Designing an antibody against the molybdopterin synthase sulfur carrier subunit

The surface this antibody covers is a set of strands, with neighboring loops and a little helix, on the molybdopterin synthase sulfur carrier subunit from Euryarchaeota. It offers a hydrophobic patch, acidic loops and a cluster of mostly basic side chains.

Target sequence: MVKVKLFANFREIAGVREVEIDARDVYELLNKLVVEFPKMRELVFEGDRVREYVNIMVNEDLVRGNKDLSPSDVVAIFPPVSGGK

Starting antibody Fv: VH: EVQLVESGGGLVQPGRSLTLSCGASGFTFSRKMMHWVRQAPGKGLEWVSGISASGSRAGYADSVKGRFIISRDNAKNSLYLHMRSLTAEDTALYYCAKSVFISGPGDGTKDYWGQGTLVTVSS VL: QSVLTQPPSVSAAPGQKVAISCSGSTSEIEDNDVSWYQQFPGTAPKLLLYDDDKRPSGIPDRFSGSKSGTSATLGITGLQTGDEAVYFCSTEDFVLVIQLFGGGTKLTVL

Predicted structure:
């Protein structure tokens, strides 16, 4: 199970700060996340593509595209930071 | 247990350069964002610079941007701060700190900051 | 550049309680996680709370955290003279790799 930390409106929709999801990579994790929290779908996906709105970190490094995950990994999901601070 | 040991501080003249080092142990260094934070005598904490876990991204305080360079060597568990064009306003105790915001302190650690290395910039 | 806002000092008698505030913007506080640090004179800062309200191992439960809107609060109950220290709040911007601190609050136990 991969630990997933949720911030801002992702946290508000989920009603929790974090969840555990069994996933082999980031795209599988995101698909399972929106199944568990359907109100997130429009924030995460545009059609089959992951929206640029979604910032994803794996083990404190920002990732782009798909990345393989291990059970010891920590994923953070948050929206773009307005104001840049 | 986590240990962060800063070194490389000392007395330097204005306009000179200095490189600080921080040796890390007791946690998976390559998975952690790292920061340099300084504290002038009798003052509060001032963030100086940060670096992503892979080293691919770095941030700098406005007061040091263009003069300081942060880097890391994950194979050696080491964090560095190269400081150029030093002024009296850079006089401070410089701490190496690991980030706790995404992963928390859960790497079995009690000490999330080193003891600091003193930089004194004086003519 | 922005800093988080804290009162410069607070005081109370032994056995009493205090609250130390930390304010900022929505992105700095409301949409982010706050940590708190305790610093005694001549020592490095020590993590007191993370994720708004979580205590690391070894921090007693008389230290608590809360957050409402753009304001976070460190609460200390059952004050002891050994709690005299400076307390700093902090947040982080993960994309820009920036960390923010409050100006620090000096707690005096009289």
């Amino acid at each position: 199970m991969v630990k997933v930390k949720l911030f801002a409106n992702f946290r508000e929709i989920a009603g929790v700060r974090e969840v555990e999801i069994d996933a082999r990579d980031v795209y599988e994790l995101l698909n399972k996340l929106v199944v568990e929290f359907p109100k997130m779908r429009e924030l995460v996906f545009e059609g089959d593509r992951v929206r640029e709105y979604v910032n994803i970190m794996v083990n404190e490094d920002l990732v782009r595209g798909n990345k393989d995950l291990s059970p010891s990994d920590v994923v953070a999901i948050f929206p773009p930071v307005s104001g840049g601070k | 247990e986590v240990q962060l040991v800063e070194s490389g501080g000392g007395l330097v003249q204005p306009g000179r350069s200095l490189t600080l080092s921080c040796g890390a142990s007791g946690f998976t260094f390559s998975r952690k964002m790292m920061h340099w934070v300084r504290q002038a005598p009798g003052k509060g904490l001032e963030w100086v610079s940060g670096i992503s876990a892979s080293g691919s991204r770095a941030g700098y305080a406005d007061s040091v941007k263009g003069r300081f360079i942060i880097s890391r060597d994950n194979a050696k568990n080491s964090l560095y701060l190269h400081m150029r064009s030093l002024t009296a306003e850079d006089t401070a105790l410089y701490y190496c700190a690991k980030s706790v915001f995404i992963s928390g302190p859960g790497d079995g650690t009690k000490d999330y900051w080193g003891q600091g290395t003193l930089v004194t910039v004086s003519s | 550049q922005s800093v988080l806002t804290q009162p410069p000092s607070v005081s109370a008698a032994p056995g009493q309680k205090v609250a130390i505030s930390c304010s900022g913007s929505t992105s700095e506080i409301e949409d982010n996680d706050v940590s708190w640090y305790q610093q005694f004179p001549g020592t490095a800062p020590k993590l007191l709370l993370y994720d708004d309200d979580k205590r690391p191992s070894g921090i007693p439960d008389r230290f608590s955290g809360s957050k409402s809107g753009t304001s976070a609060t460190l609460g200390i109950t059952g004050l002891q003279t050994g709690d005299e220290a400076v307390y700093f709040c902090s947040t982080e911007d993960f994309v820009l790799v920036i960390q923010l601190f409050g100006g620090g609050t000096k707690l005096t136990v009289l």

HC and LC mark residues of the antibody's heavy and light chains, and residues without a prefix belong to the target. Numbering runs sequentially along each chain rather than following an antibody scheme. Every structure and outcome here is computed by a model, and none is measured in a laboratory. Each mutant is made from, and compared with, the working design, meaning the best one so far.

1. HC M33 and HC A53 both rest against target E60, and HC M33 also forms a backbone hydrogen bond with it. What does HC M33→I + HC A53→S do?

Prediction: The effect is positive, and both changes enter the working design. HC I33 keeps the methionine's contacts, while HC S53 adds hydrogen bonds to the backbone of N59 and E60. A small hydroxyl group plausibly suits this loop's exposed backbone, although neither change is tested alone.

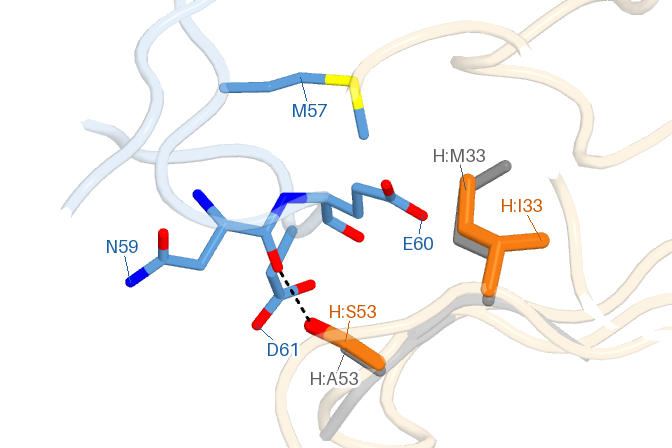
HC A53→S and HC M33→I beside target M57, N59, E60 and D61, with old side chains gray, new ones orange and target residues blue. Here and below, any dashes link polar atoms that lie close in one sampled model; the text follows the consensus of the predictions, so the two can differ.

2. LC E30, in CDR-L1, makes no consistent contact with the target. How does LC E30→G fare?

Prediction: The change is computed to be favorable and is carried forward. Glycine makes no consistent contact either. Elsewhere, like-charge pairings of LC D51 with E18 and LC K67 with R11 disappear, but LC K54 approaches R17 and HC F101 loses a backbone hydrogen bond to K5. These mixed shifts do not clearly explain the gain.

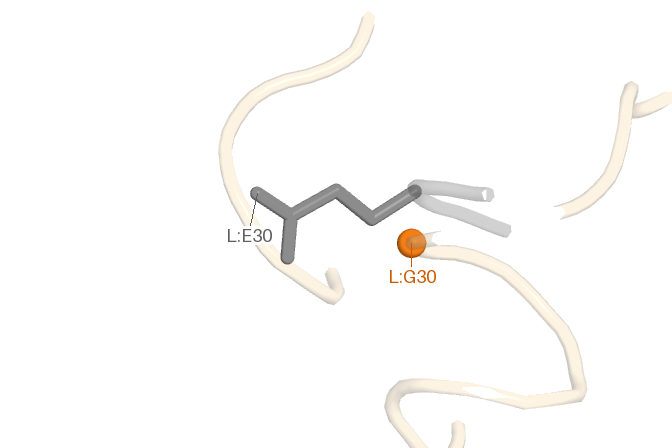
LC E30→G, with no target residue near enough to draw.

3. HC S56 hydrogen-bonds to D61, and LC D33 forms salt bridges with R11 and R17. What follows from HC S56→D + LC D33→T?

Prediction: The effect is strongly negative, so the working design stands. HC D56 puts a negative charge beside D61. LC T33 lies against F7 without the salt bridges, although LC D51 now pairs with those arginines. Repulsion at the acidic loop and lost charge at the basic cluster could both contribute.

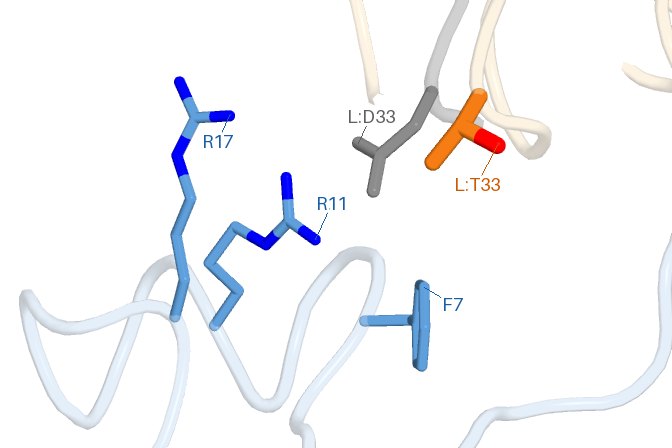
LC D33→T with target F7, R11 and R17.

4. HC S54 also hydrogen-bonds to D61, while HC F101 only grazes F7. What should we expect of HC S54→A + HC F101→Y?

Prediction: This pair is computed to be highly unfavorable and is dropped. HC A54 touches D61 without the hydrogen bond, and HC Y101 only skims K5 and F7. Losing the serine hydroxyl is a plausible cost, but the tyrosine's share cannot be separated out.

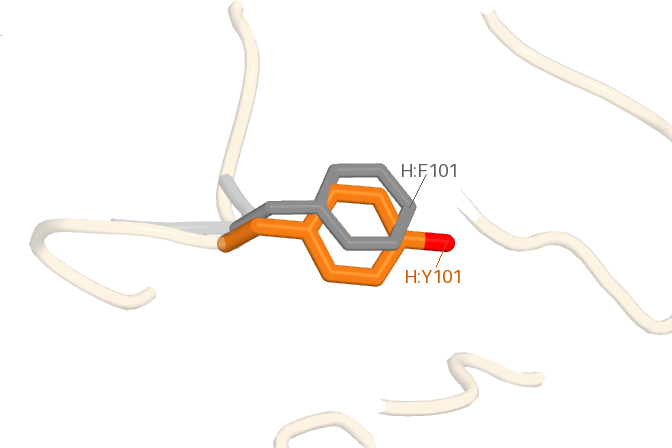
HC F101→Y, with no target residue close enough to show.

5. HC I102, in CDR-H3, sits against E60 and A76 and has a backbone hydrogen bond to K5. What happens with HC I102→P?

Prediction: A large negative effect results, and isoleucine stays. Proline keeps the hydrogen bond and leans on K5 instead of E60 and A76. Its ring restricts the backbone, so the penalty may come from constraining the loop more than from the lost side-chain contacts.

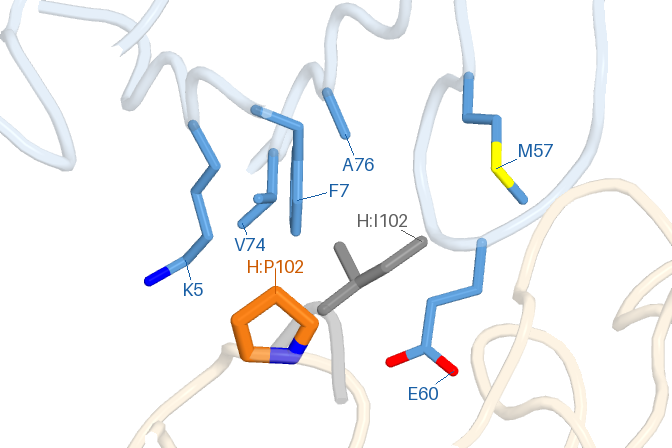
HC I102→P among target K5, F7, M57, E60, V74 and A76.

6. LC V95, in CDR-L3, contacts F78 and V81. How does proline do here, as LC V95→P?

Prediction: The effect is essentially neutral, and the working design keeps valine. LC P95 holds on to F78 and exchanges V81 for M57, apparently an even trade between hydrophobic contacts.

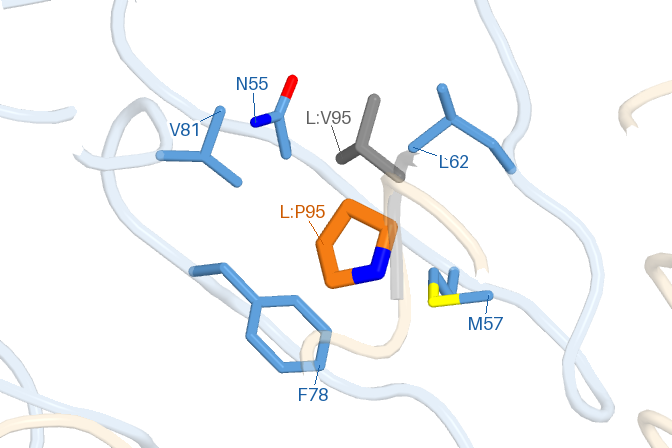
LC V95→P with target N55, M57, L62, F78 and V81.

7. HC F101 grazes F7, and HC D111 has no lasting target contact. LC F94 lies against F7, M57 and F78, and LC V95 against F78 and V81. What comes of HC F101→M + HC D111→K + LC F94→L + LC V95→P?

Prediction: The combination is computed to be favorable, and all four changes join the working design. HC M101 settles against F7 and takes over the backbone hydrogen bond to K5 from HC I102. LC L94 retains M57 and F78, while LC P95 covers N55, M57 and F78. LC D33 gains a salt bridge to K5, though HC S103 loses a hydrogen bond to E60. Flexible, nonaromatic side chains may fit around the target's rings more easily, but no single change can be credited, and the proline alone is neutral in mutant 6.

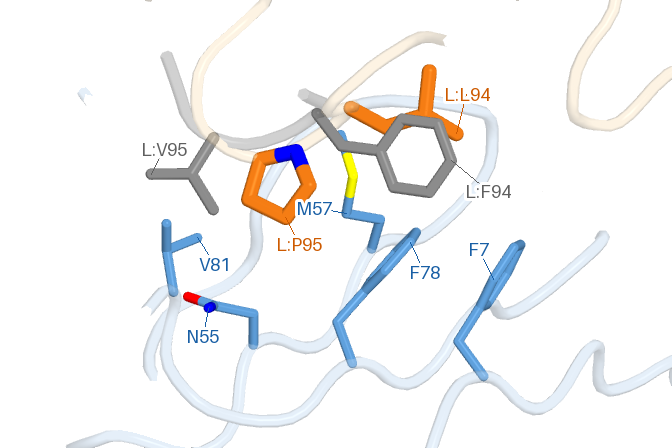
LC V95→P and LC F94→L with target F7, N55, M57, F78 and V81.

8. HC S54 and HC S56, in CDR-H2, each hydrogen-bond to D61. How does that aspartate receive HC S54→K + HC S56→A?

Prediction: The effect is negative, and both serines remain. Lysine touches D61 but forms no salt bridge, and both new residues hydrogen-bond to it only through backbone. HC S52 picks up a bond to D61, while HC M101 and LC D33 lose theirs to K5. Short hydroxyl side chains may simply be better placed here than a long, charged one.

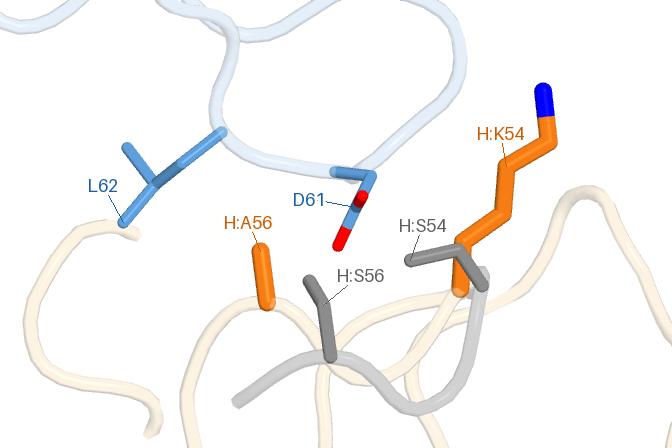
HC S56→A and HC S54→K beside target D61 and L62.

9. HC S52 brushes E60 and D61, and LC D93 brushes V81. LC D33 forms salt bridges with K5, R11 and R17, as LC D52 does with R17. Where does HC S52→F + LC D33→N + LC D52→S + LC D93→Q lead?

Prediction: The mutant is computed to be unfavorable and is set aside. HC F52 reaches M57, D61 and L62, but LC N33 manages only a hydrogen bond to R11, and LC S52 and LC Q93 have no stable partners. The added packing probably fails to repay the lost salt bridges.

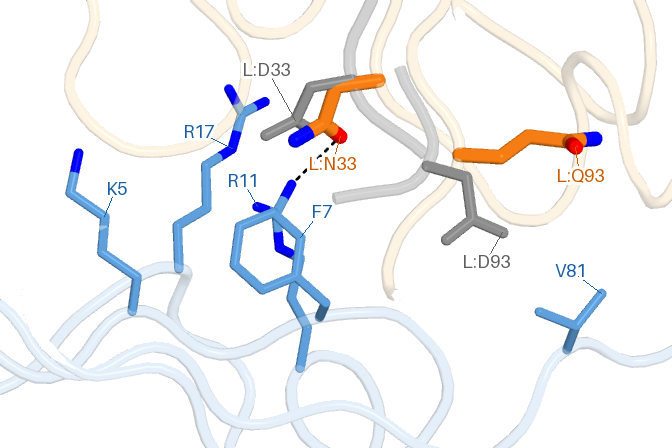
LC D33→N and LC D93→Q with target K5, F7, R11, R17 and V81.

10. HC M101 contacts K5 and F7, and LC D31 touches A8 near the like-charged E12. LC D33 pairs with the basic cluster, and LC P95 covers N55, M57 and F78. What about HC M101→W + LC D31→Y + LC D33→K + LC P95→V?

Prediction: The effect is strongly negative, and nothing is kept. The model cannot place this antibody reliably, so there are no new contacts to read. A lysine facing K5, R11 and R17 is a reasonable suspect, as is the added aromatic bulk.

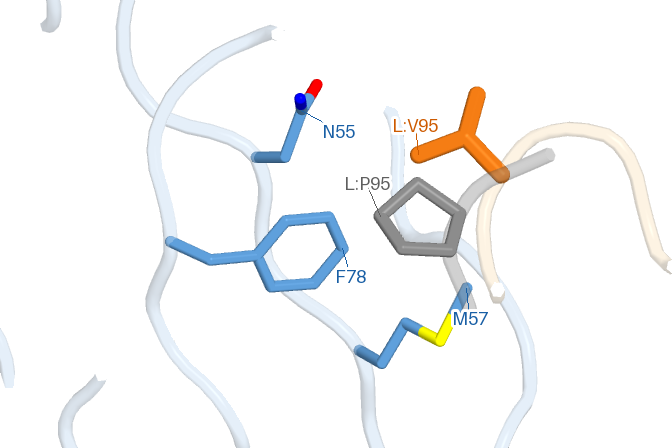
LC P95→V with target N55, M57 and F78.

11. HC R31 touches N59, hydrogen-bonds to the S72 backbone and pairs with D73, while HC K32 lies along E60 in a salt bridge. HC M101 and LC P95 have the contacts just described. What does HC R31→K + HC K32→R + HC M101→F + LC P95→V bring?

Prediction: The set is computed to be unfavorable, leaving the working design unchanged. The CDR-H1 salt bridges survive, but HC R32 no longer packs against E60. HC F101 cedes the K5 backbone bond to HC I102, and LC V95 touches only F78. With the charges preserved, poorer shape fit seems the likely cause.

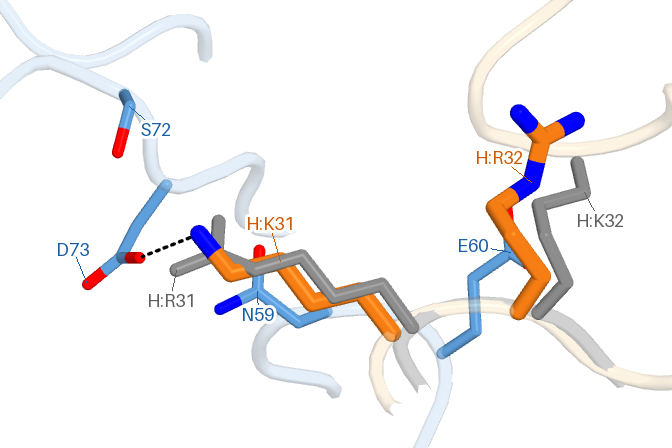
HC R31→K and HC K32→R with target N59, E60, S72 and D73.

12. HC S53 nestles against E60 and hydrogen-bonds to the backbone of N59 and E60. What is the effect of HC S53→Y?

Prediction: It is large and negative, so serine stays. No dependable arrangement of the complex emerges. Since alanine and serine both fit here, tyrosine is probably too big for a position so close to the target's backbone.

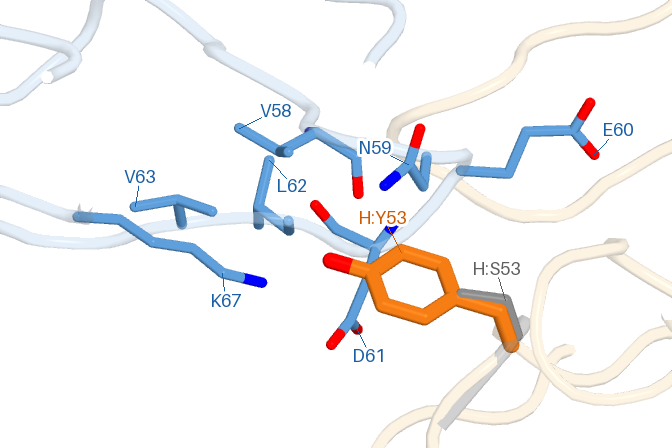
HC S53→Y laid onto the working design's pose, with target V58, N59, E60, D61, L62, V63 and K67.

13. HC S53 holds that same backbone, HC S56 bonds to D61, LC D52 pairs with R17, and LC D93 lightly touches V81. How does HC S53→D + HC S56→M + LC D52→G + LC D93→T turn out?

Prediction: It is computed to be highly unfavorable and is discarded. The antibody's placement is too uncertain to assign contacts. An aspartate beside E60 and D61 could be repelled, and the mutant also removes side chains that partner D61 and R17.

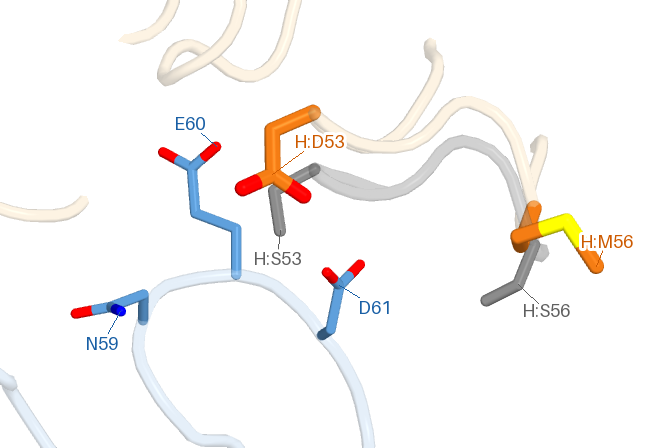
HC S53→D and HC S56→M with target N59, E60 and D61.

14. HC S99 just reaches E60, and LC L94 rests on M57 and F78. What do we get from HC S99→L + LC L94→F?

Prediction: The effect is strongly negative, and neither change is adopted. HC L99 has no regular target contact, and LC F94 merely grazes V81. HC V100 now meets E60, while HC K32 and HC S53 lose their packing against it. Phenylalanine at LC 94 sits on the hydrophobic patch in the starting design, so the trouble may lie in its new surroundings or in HC L99 shifting the interface.

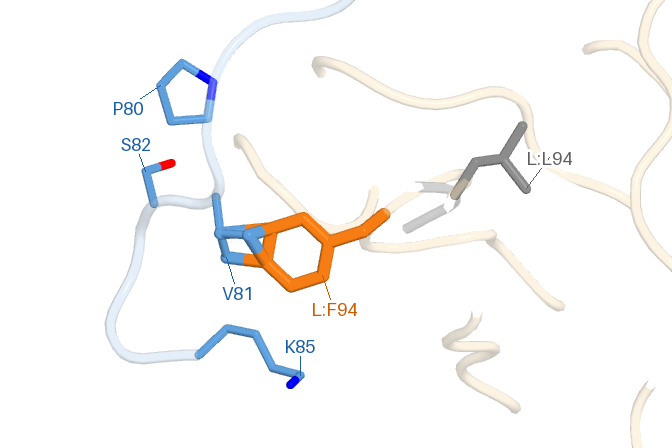
LC L94→F, with the old binder laid onto the new pose, near target P80, V81, S82 and K85.

15. HC R31 spans N59, the S72 backbone and D73. What does HC R31→S do on its own?

Prediction: The change is computed to be unfavorable, and arginine is retained. Serine makes only glancing contact with N59 and E60, probably because it lacks both the reach and the charge to engage S72 and D73.

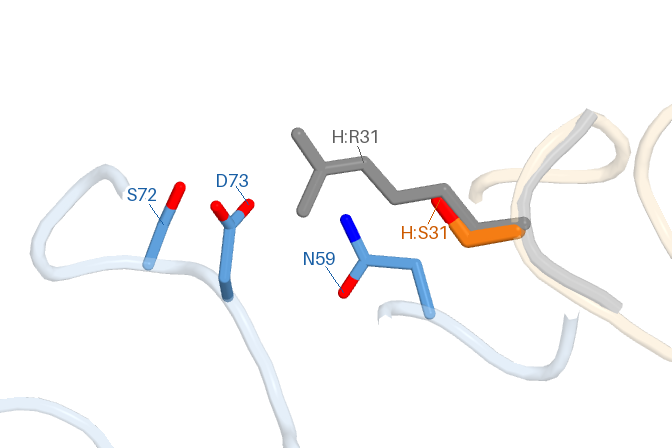
HC R31→S with target N59, S72 and D73.

16. HC I102 now lies against E60 and V74. How does the interface respond to HC I102→D?

Prediction: The effect is about neutral, and the working design keeps isoleucine. HC D102 only skirts K3 and K5. HC M101 gains contact with E60, but it, LC D33 and LC D51 all lose their bonds to K5. The contacts do not explain why this costs so little. The result does suggest that mutant 5 suffers from something particular to proline, though the two start from different designs.

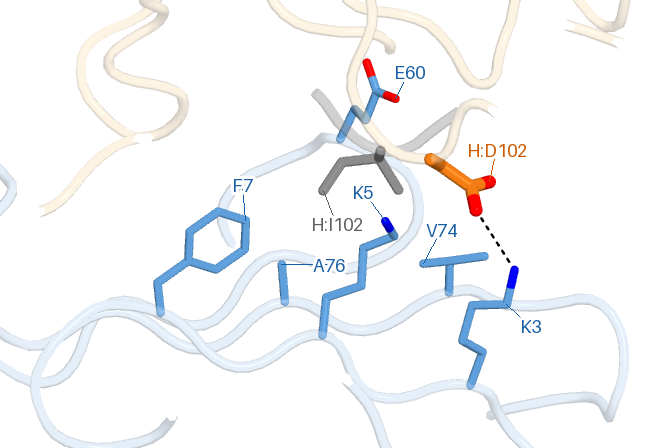
HC I102→D among target K3, K5, F7, E60, V74 and A76.

The best design overall is mutant 7, which carries HC M33→I + HC A53→S + HC F101→M + HC D111→K + LC E30→G + LC F94→L + LC V95→P. It is computed to be far more favorable than the start, and its interface is modelled with confidence.

Final sequence: VH: EVQLVESGGGLVQPGRSLTLSCGASGFTFSRKIMHWVRQAPGKGLEWVSGISSSGSRAGYADSVKGRFIISRDNAKNSLYLHMRSLTAEDTALYYCAKSVMISGPGDGTKKYWGQGTLVTVSS VL: QSVLTQPPSVSAAPGQKVAISCSGSTSEIGDNDVSWYQQFPGTAPKLLLYDDDKRPSGIPDRFSGSKSGTSATLGITGLQTGDEAVYFCSTEDLPLVIQLFGGGTKLTVL

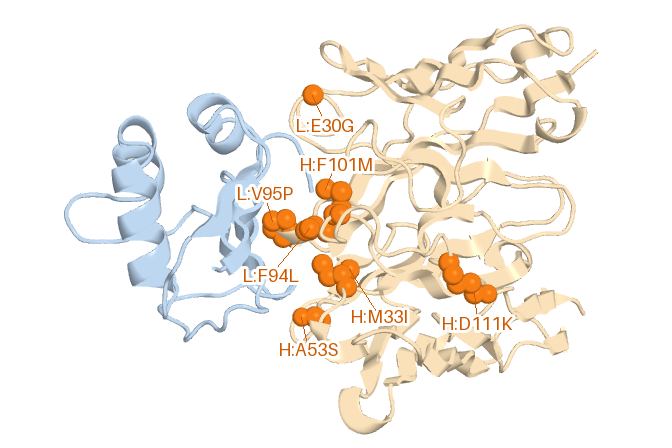
The whole final complex, with the target pale blue, the antibody pale orange and side chains that differ from the start shown as orange spheres.

What, then, does this target want from a binder? At the acidic loops, the predictions favor long, positive side chains at HC 31 and HC 32 to meet D73 and E60. They also favor small hydrogen-bonding ones at HC 53, HC 54 and HC 56, for the N59 and E60 backbone and for D61. Opposite K5, R11 and R17, the favored design presents aspartates at LC 33, LC 51 and LC 52. Every mutant that replaces LC D33 fares worse, though always with other changes alongside.

Over F7, M57 and F78, the predictions favor moderately sized nonpolar residues, with HC M101, LC L94 and LC P95 supported only as part of a combination. HC 102 tolerates either isoleucine or aspartate. The clearest things to avoid are proline at HC 102, a bulky ring at HC 53 and a short, neutral residue at HC 31. The combined mutants also argue against placing acids beside E60 and D61, or a positive charge opposite the basic cluster.